# Editing a nanobody against an Hpt domain-containing protein

The nanobody covered a largely helical surface of an Hpt domain-containing protein from Nitratidesulfovibrio, where nonpolar side chains lay among charged ones, along with part of a proline-rich loop. All structures and binding effects described here were computed, and none was measured.

Target sequence: GTAPPRPVSPVPPAASGGQRTEPHGHMGDDIDPFIPGLLETLDAALDDARRGRADGSTFAVQEAAARIAGKAESFGLRVLERIARCVERAATADDMEAVRDLLPELEAAVERNRIALAPRVGQATRRG

Starting nanobody: EVQLVESGGGLVQAGGSLRLSCVASGITLSGKLLAWYRQPPGNERDWVATIGKRYTEYADSVKGRFTVSRDNAKNTLYLQMNSLEPEDTATYYCWDILNDIWGQGTLVTVSS

Predicted structure:
């Protein structure tokens, strides 16, 4: 039949490789020079989201979450993108309670990506 | 070892109901952002529902018919599926989003 190119049952999209493996399939060594800028952008957007929550500005949270989601999408970071879109949608709905519950998840996702990508920054520096 | 194991799938008539379970071991589900996805035969995987601490969100196609919930004491995520339609036929997966851990899936078949 039309069995997709990938297995249906035992290999959810992550293939247990998770965001590190699946997204990094699109992220060969040629994106390594852009990783420091990505991490800086994610940090700045997180700070903006935190300030938006503190200020009661769901618009500011929505803008920050959208930036994180867009960068995550560009770099194939599917877990981070999914969580950022949840925050963006909650903020668009003006639901600060949901934003408050979700923002820690977004923070953790950014940190997880920082940890996963950090060796590539060091490797690029040493090779470069 | 961290695992998520789905169960509760089976064959059901259109209009019927099923409750799926996803039991975690090696991790605690409490407070986590978790999701149900489904993969219809021969198709891409579709998002079904997401649950966080005080957050739930549903795909439009299941809103009003499906309910996601969790029992922290049993470390289990649930998907209650009511008013099932043949289009709900799929393998259903639970996902610990942040940790990117998926279950093996449980097959639901809805007959006309």
């Amino acid at each position: 039949g039309t069995a997709p190119p990938r297995p249906v049952s035992p290999v959810p999209p992550a293939a247990s490789g998770g965001q590190r493996t699946e997204p990094h399939g699109h992220m060969g060594d040629d994106i390594d020079p852009f990783i420091p800028g990505l991490l800086e952008t994610l940090d700045a957007a997180l700070d903006d989201a935190r300030r938006g929550r503190a200020d009661g500005s769901t618009f500011a949270v929505q803008e920050a979450a959208a930036r994180i989601a867009g960068k995550a999408e560009s770099f194939g970071l599917r877990v981070l993108e999914r969580i950022a879109r949840c925050v963006e949608r909650a903020a668009t709905a003006d639901d600060m309670e949901a934003v408050r519950d979700l923002l820690p998840e977004l923070e953790a996702a950014v940190e997880r990506n920082r940890i996963a990508l950090a060796p590539r920054v060091g490797q690029a520096t040493r090779r470069g | 070892e961290v695992q998520l194991v789905e169960s509760g799938g089976g064959l059901v008539q259109a209009g019927g109901s099923l409750r799926l379970s996803c039991v975690a071991s090696g991790i605690t589900l409490s407070g986590k952002l978790l999701a149900w996805y489904r993969q219809p035969p021969g198709n891409e995987r579709d998002w079904v529902a997401t649950i966080g601490k005080r957050y739930t969100e549903y795909a439009d196609s299941v809103k009003g018919r499906f309910t996601v919930s969790r029992d922290n004491a049993k470390n289990t995520l649930y998907l209650q599926m009511n008013s099932l339609e043949p289009e709900d036929t799929a393998t259903y997966y639970c996902w610990d989003i942040l940790n990117d851990i998926w279950g093996q899936g449980t097959l639901v078949t809805v007959s006309s």

Numbering runs sequentially along each chain, without an antibody scheme. At the start, the binder's CDR2 met target residues including Cys86, Arg89, Asp101 and Leu102, while CDR3 reached from Val79 and Ile83 to Arg112. Each variant was compared with the baseline, meaning the best design so far.

## Valine in place of Lys53, glutamine in place of Tyr55

Binder Lys53 rested against target Asp101, and binder Tyr55 against Cys86 and Leu102. The predicted consequence of replacing both was far worse binding. No reliable pose emerged, so contacts could not explain the loss or assign it to either edit.

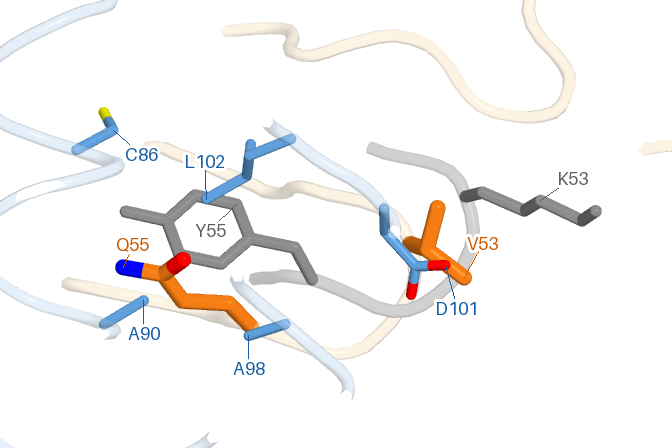
Valine in place of Lys53 and glutamine in place of Tyr55, with old side chains gray, new ones orange, and target residues including Cys86, Asp101 and Leu102 blue. Here and below, any dashes link polar atoms that lie close in one sampled model; the text counts only contacts that most of the models share.

## Threonine in place of Asp100

Binder Asp100 touched target Val79. Threonine here likely made a far poorer binder than the baseline. It hydrogen-bonded to the backbone of target Arg20 in a shifted pose, perhaps a poor exchange for the original seating against Val79.

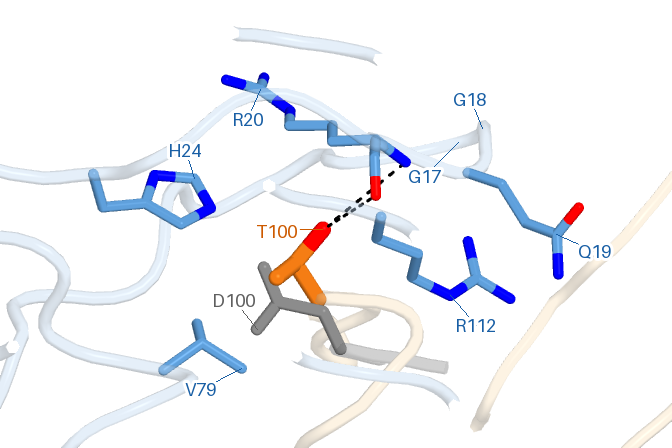
Threonine in place of Asp100, with target Arg20 and Val79.

## Threonine in place of Tyr55

The binder's Tyr55 lay on target Cys86 and Leu102. Modelling indicated that threonine greatly weakened the interface. It only grazed target Ala98, the pose moved, and binder Trp102 left target Pro12. Threonine was probably too small to cover the ring's nonpolar patch.

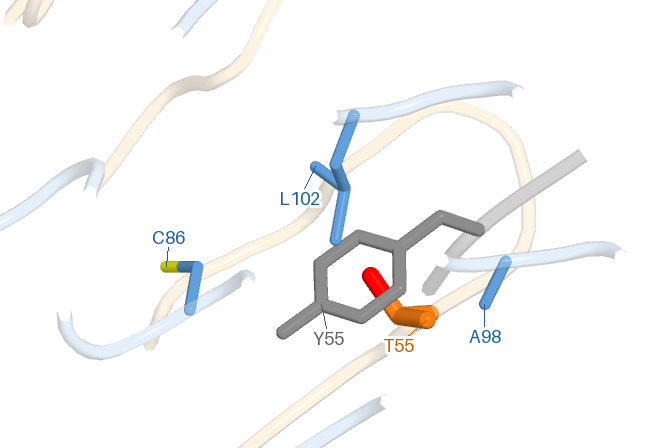
Threonine in place of Tyr55, with target Cys86, Ala98 and Leu102.

## Arginine in place of Tyr55

A long, positive side chain replaced the ring over target Cys86 and Leu102. With arginine present, the nanobody was expected to bind far worse. In a shifted pose, Arg55 touched target Ala90 and Ala98 and formed a salt bridge with Asp95, while binder Asp100 paired with target Arg78. Added charge pairs apparently could not replace aromatic packing.

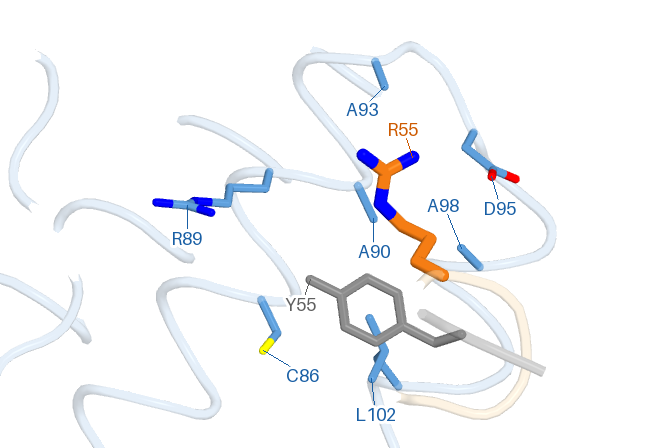
Arginine in place of Tyr55, with target Ala90, Asp95 and Ala98.

## Threonine in place of Lys32, valine in place of Tyr55

Binder Lys32 brushed target Glu105, while binder Tyr55 covered Cys86 and Leu102. The computed effect of the pair was strongly unfavorable. Thr32 found no lasting partner and Val55 scarcely reached Leu102. As the binder moved, its Leu98 traded target Ala108 and Ala109 for Glu105. Losing the ring probably contributed, although neither edit was tested alone.

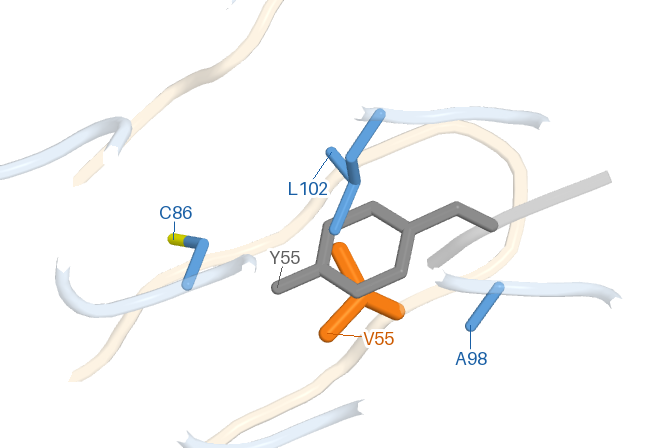
Valine in place of Tyr55, with target Cys86, Ala98 and Leu102.

## Threonine in place of Ile97

Binder Ile97 sat against target Arg82 and Ile83. Threonine in this CDR3 position was predicted to make a far poorer binder. It kept only Ile83, and the shifted binder lost the salt bridge from its Arg54 to target Glu97 and the backbone hydrogen bond from its Leu98 to Arg112. The smaller, more polar side chain probably supported the loop less well.

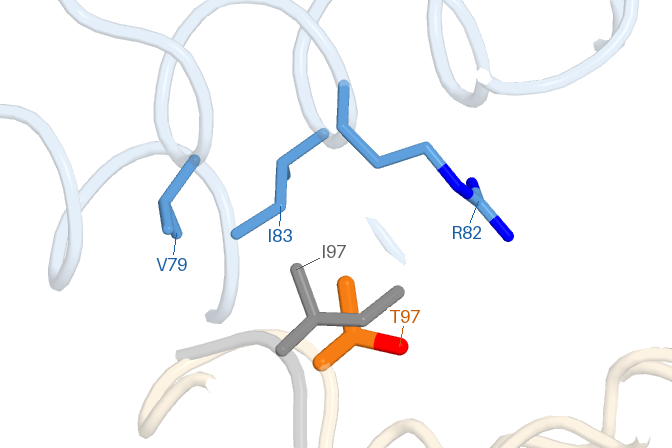
Threonine in place of Ile97, with target Val79, Arg82 and Ile83.

## Leucine in place of Gly52, glutamate in place of Asn99

Binder Gly52 had no stable target contact, and binder Asn99 only skimmed target Arg112. The prediction was that these edits strengthened the interface, and both entered the baseline.

Leu52 lay against target Asp101 and Leu102, and Glu99 formed a salt bridge with Arg112. The pose adjusted: binder Tyr55 traded target Cys86 for Ala98, binder Arg54 lost its bridge to Asp101, and binder Leu98 lost its backbone hydrogen bond. Added packing, charge pairing or both could have produced the gain.

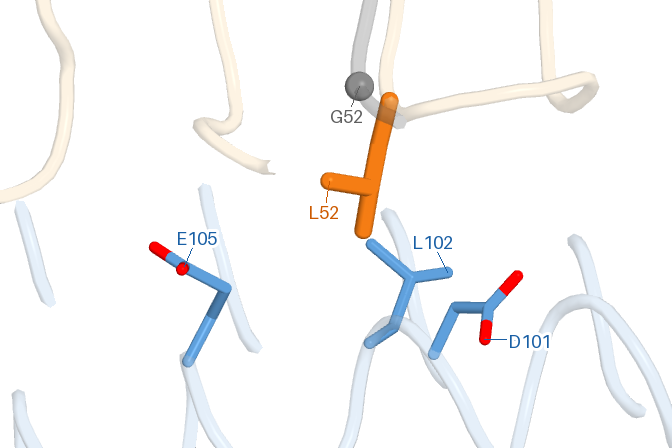
Leucine in place of Gly52, with target Asp101, Leu102 and Glu105.

## Asparagine in place of Leu98, isoleucine in place of Glu99

Binder Leu98 nestled among target Ile83, Ala108, Ala109 and Arg112, and binder Glu99 paired with that arginine. With both replaced, the nanobody was expected to bind far worse. Asn98 hydrogen-bonded to target Glu105 and, through its backbone, to Arg112, while Ile99 made no persistent contact. The lost leucine packing was a plausible cause, but the salt bridge disappeared too.

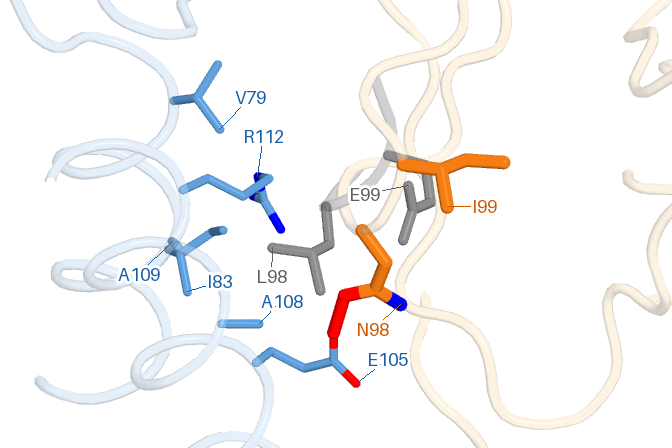
Asparagine in place of Leu98 and isoleucine in place of Glu99, with target Ile83, Glu105 and Arg112.

## Phenylalanine in place of Leu52

Binder Leu52 touched target Asp101 and Leu102. The modelled effect of phenylalanine was unfavorable. The ring kept both partners and reached target Glu105, but binder Leu33 lost Glu105, and the shifted pose brought binder Arg45 near target Arg78. Extra bulk may have forced a poorer fit, with like charges close together.

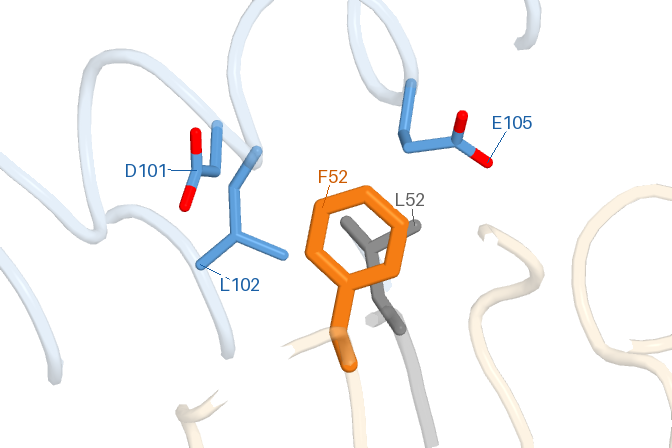
Phenylalanine in place of Leu52, with target Asp101, Leu102 and Glu105.

## Glutamate in place of Tyr55

In this baseline, binder Tyr55 rested on target Ala98 and Leu102. For glutamate, the predicted consequence was much weaker binding. No dependable pose was found, though a negative charge would plausibly suit a nonpolar patch near target Asp95 poorly.

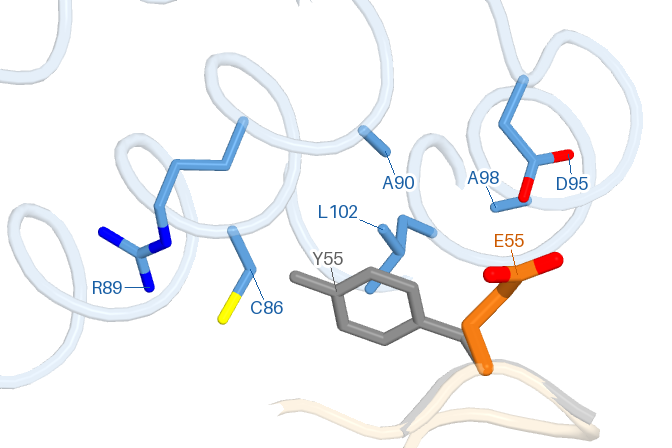
Glutamate in place of Tyr55, laid onto the earlier design's pose, with target Asp95, Ala98 and Leu102.

## Tryptophan in place of Tyr55

A larger ring system replaced the tyrosine on target Ala98 and Leu102. Tryptophan was predicted to make a better binder than the baseline and was carried forward. It retained both contacts and added target Cys86 and Ala90, suggesting that its broad face covered the nonpolar patch more completely.

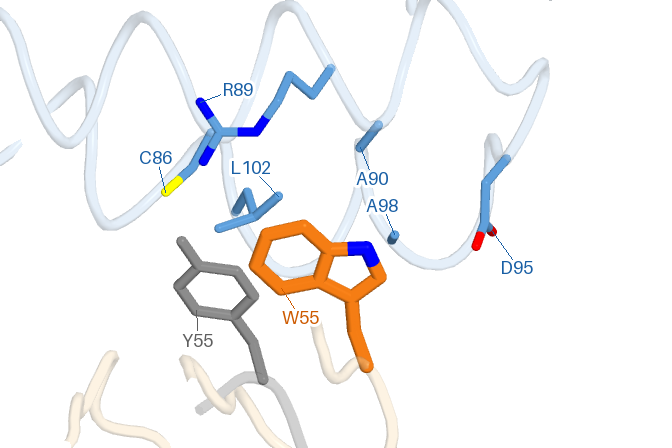
Tryptophan in place of Tyr55, with target Cys86, Ala90, Ala98 and Leu102.

## Glutamine in place of Glu99

Binder Glu99 held a salt bridge with target Arg112. Modelling indicated that glutamine left binding about the same, and the baseline kept glutamate. Gln99 made only glancing contact with Arg112, so the salt bridge apparently contributed little. This hinted, without proving it, that Leu52 mattered more in the earlier paired gain.

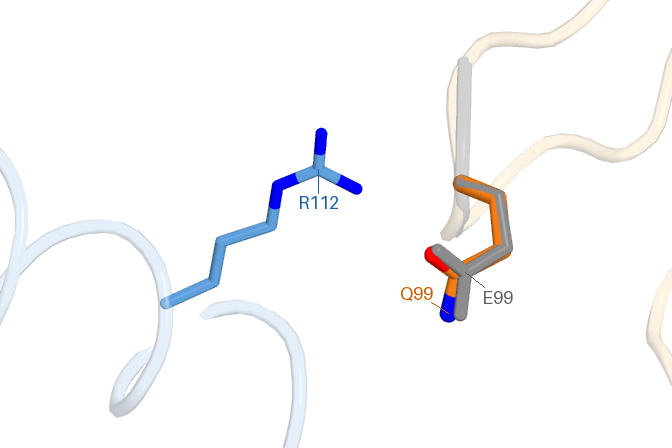
Glutamine in place of Glu99, with target Arg112 and the old binder laid onto the new pose.

## Aspartate in place of Glu57

Binder Glu57 lay against target Arg89 and formed a salt bridge with it. With aspartate there, the nanobody was expected to bind better, and this became the baseline. Asp57 preserved both interactions, while the binder's framework residues Trp47 and Trp102 gained contact with target Arg89 and Pro12, respectively. Shortening the side chain by one methylene may have let the framework settle closer.

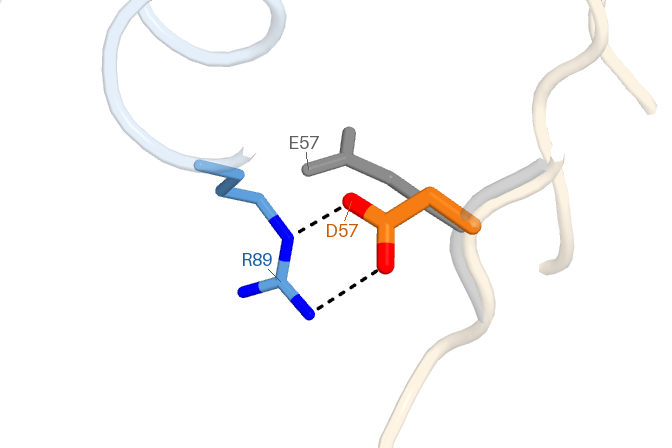
Aspartate in place of Glu57, with target Arg89 and the old binder laid onto the new pose.

## Aspartate in place of Trp95, tyrosine in place of Asp100

Binder Trp95 leaned on target Arg82, and binder Asp100 on Val79. The computed effect of the two edits was unfavorable. Asp95 formed a salt bridge with Arg82, and Tyr100 touched target Ser9, Arg20, Pro23 and Val79 in an altered pose. These gains may not have repaid the lost tryptophan packing, though either edit could have been responsible.

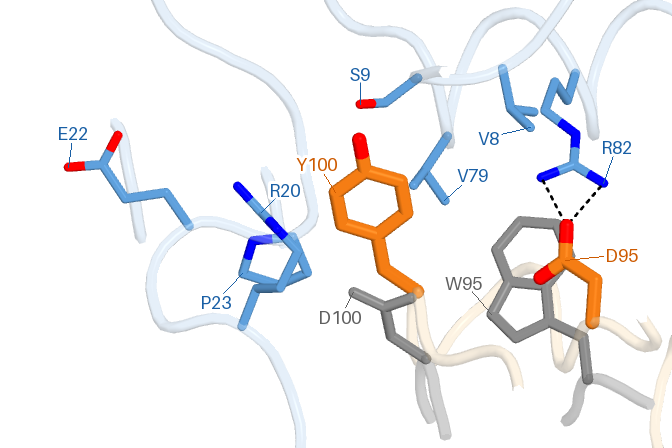
Aspartate in place of Trp95 and tyrosine in place of Asp100, with target Ser9, Arg20, Val79 and Arg82.

## Aspartate in place of Trp55

Binder Trp55 spanned target Cys86, Ala90, Ala98 and Leu102. The predicted consequence of aspartate was far worse binding. The binder could not be placed reliably, but the result fitted the idea that this patch needed a large aromatic surface.

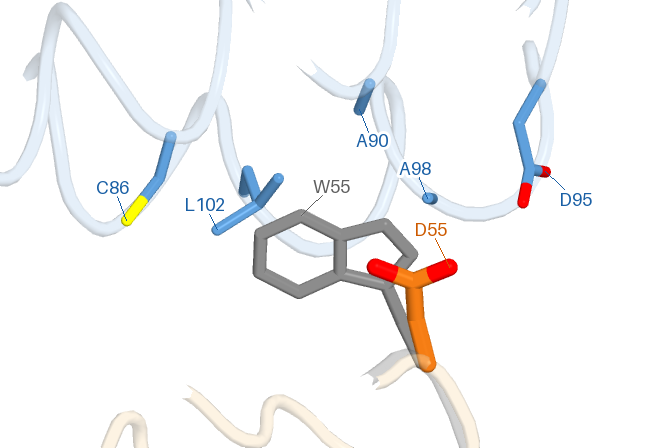
Aspartate in place of Trp55, laid onto the earlier design's pose, with target Cys86, Ala90, Ala98 and Leu102.

## Asparagine in place of Asp100

Binder Asp100 still touched target Val79. Asparagine gave a binder predicted to be on par with the baseline, which stayed unchanged. Asn100 kept Val79, although binder Trp102 lost target Pro12. Because asparagine resembles aspartate in shape but is neutral, the charge appeared dispensable.

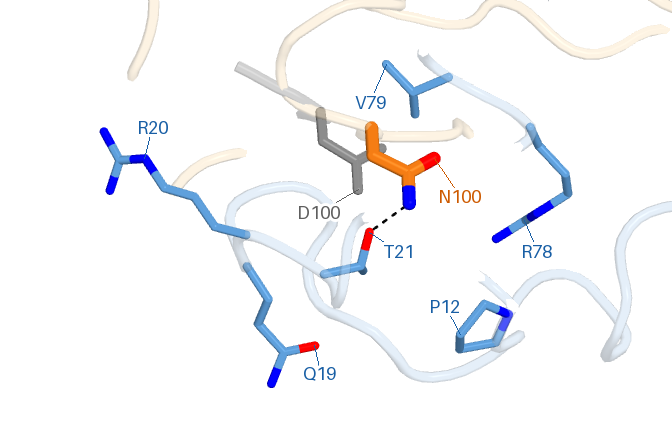
Asparagine in place of Asp100, with target Pro12, Arg78 and Val79.

## Phenylalanine in place of Leu98

Binder Leu98 contacted target Ile83, Ala108, Ala109 and Arg112, its backbone again hydrogen-bonded to the arginine. The prediction was that phenylalanine left binding roughly unchanged, so leucine stayed. Phe98 kept all but Ile83, while losses elsewhere included binder Glu99's salt bridge. The larger hydrophobic group seemingly preserved enough packing.

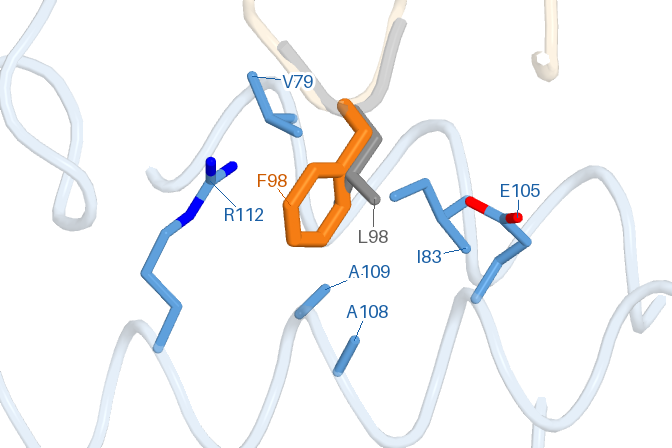
Phenylalanine in place of Leu98, with target Ile83, Ala108, Ala109 and Arg112.

## Leucine in place of Asp100

A nonpolar side chain replaced the aspartate beside target Val79. With leucine present, the nanobody was expected to bind far worse. Leu100 still touched Val79, but the pose shifted and binder Trp95 lost target Arg82. Taken with threonine and asparagine, this suggested that an aspartate-like shape and polarity helped position CDR3.

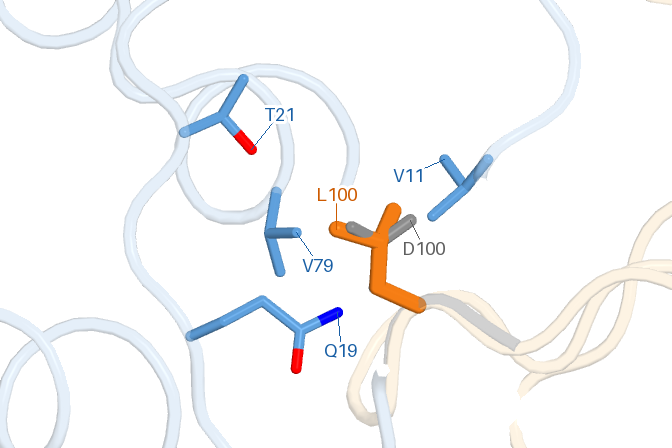
Leucine in place of Asp100, with target Val11 and Val79 and the old binder laid onto the new pose.

## Histidine in place of Ile101

Binder Ile101 had no consistent contact with the target. The computed effect of histidine was about neutral, and it was not retained. His101 likewise found no partner, which probably explained the tolerance, although the pose moved and binder Trp102 left target Pro12.

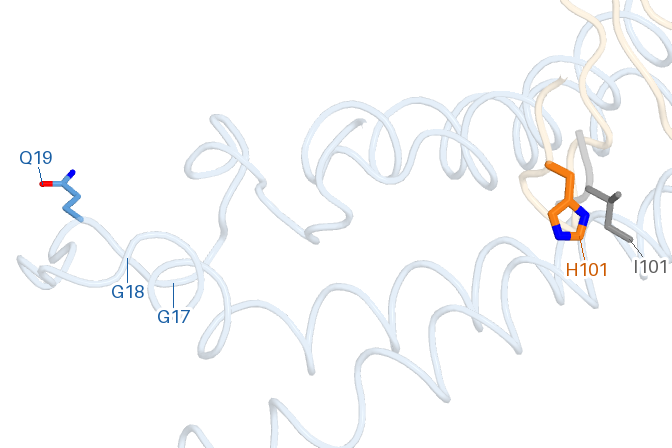
Histidine in place of Ile101, with target Gly17, Gly18 and Gln19.

## The resulting design

The best design carried leucine in place of Gly52, tryptophan in place of Tyr55, aspartate in place of Glu57 and glutamate in place of Asn99. It was predicted to bind far better than the starting nanobody, with a confidently modelled interface.

Final nanobody: EVQLVESGGGLVQAGGSLRLSCVASGITLSGKLLAWYRQPPGNERDWVATILKRWTDYADSVKGRFTVSRDNAKNTLYLQMNSLEPEDTATYYCWDILEDIWGQGTLVTVSS

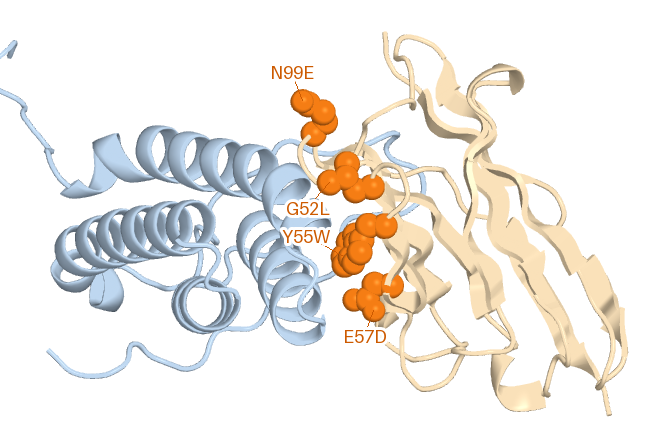
The whole final complex, with the target pale blue, the binder pale orange and side chains that differ from the start as orange spheres.

## What this target wanted from a binder

The predictions most clearly favored a large aromatic residue at binder position 55, preferably tryptophan, over target Cys86, Ala90, Ala98 and Leu102. Nearby, they preferred leucine to phenylalanine at binder position 52, and aspartate to glutamate at 57, facing target Arg89.

In the binder's CDR3, they favored isoleucine at 97 against target Arg82 and Ile83, leucine or phenylalanine at 98 against Ala108 and Ala109, and aspartate or asparagine at 100 beside Val79. Support for keeping binder Trp95 came only from a paired edit. Position 99 accepted glutamate or glutamine, and 101 isoleucine or histidine.

The predictions argued against small or charged residues at binder position 55, threonine at 97, and threonine or leucine at 100. Variants that gave up nonpolar packing for new salt bridges or hydrogen bonds repeatedly had poorer predicted binding.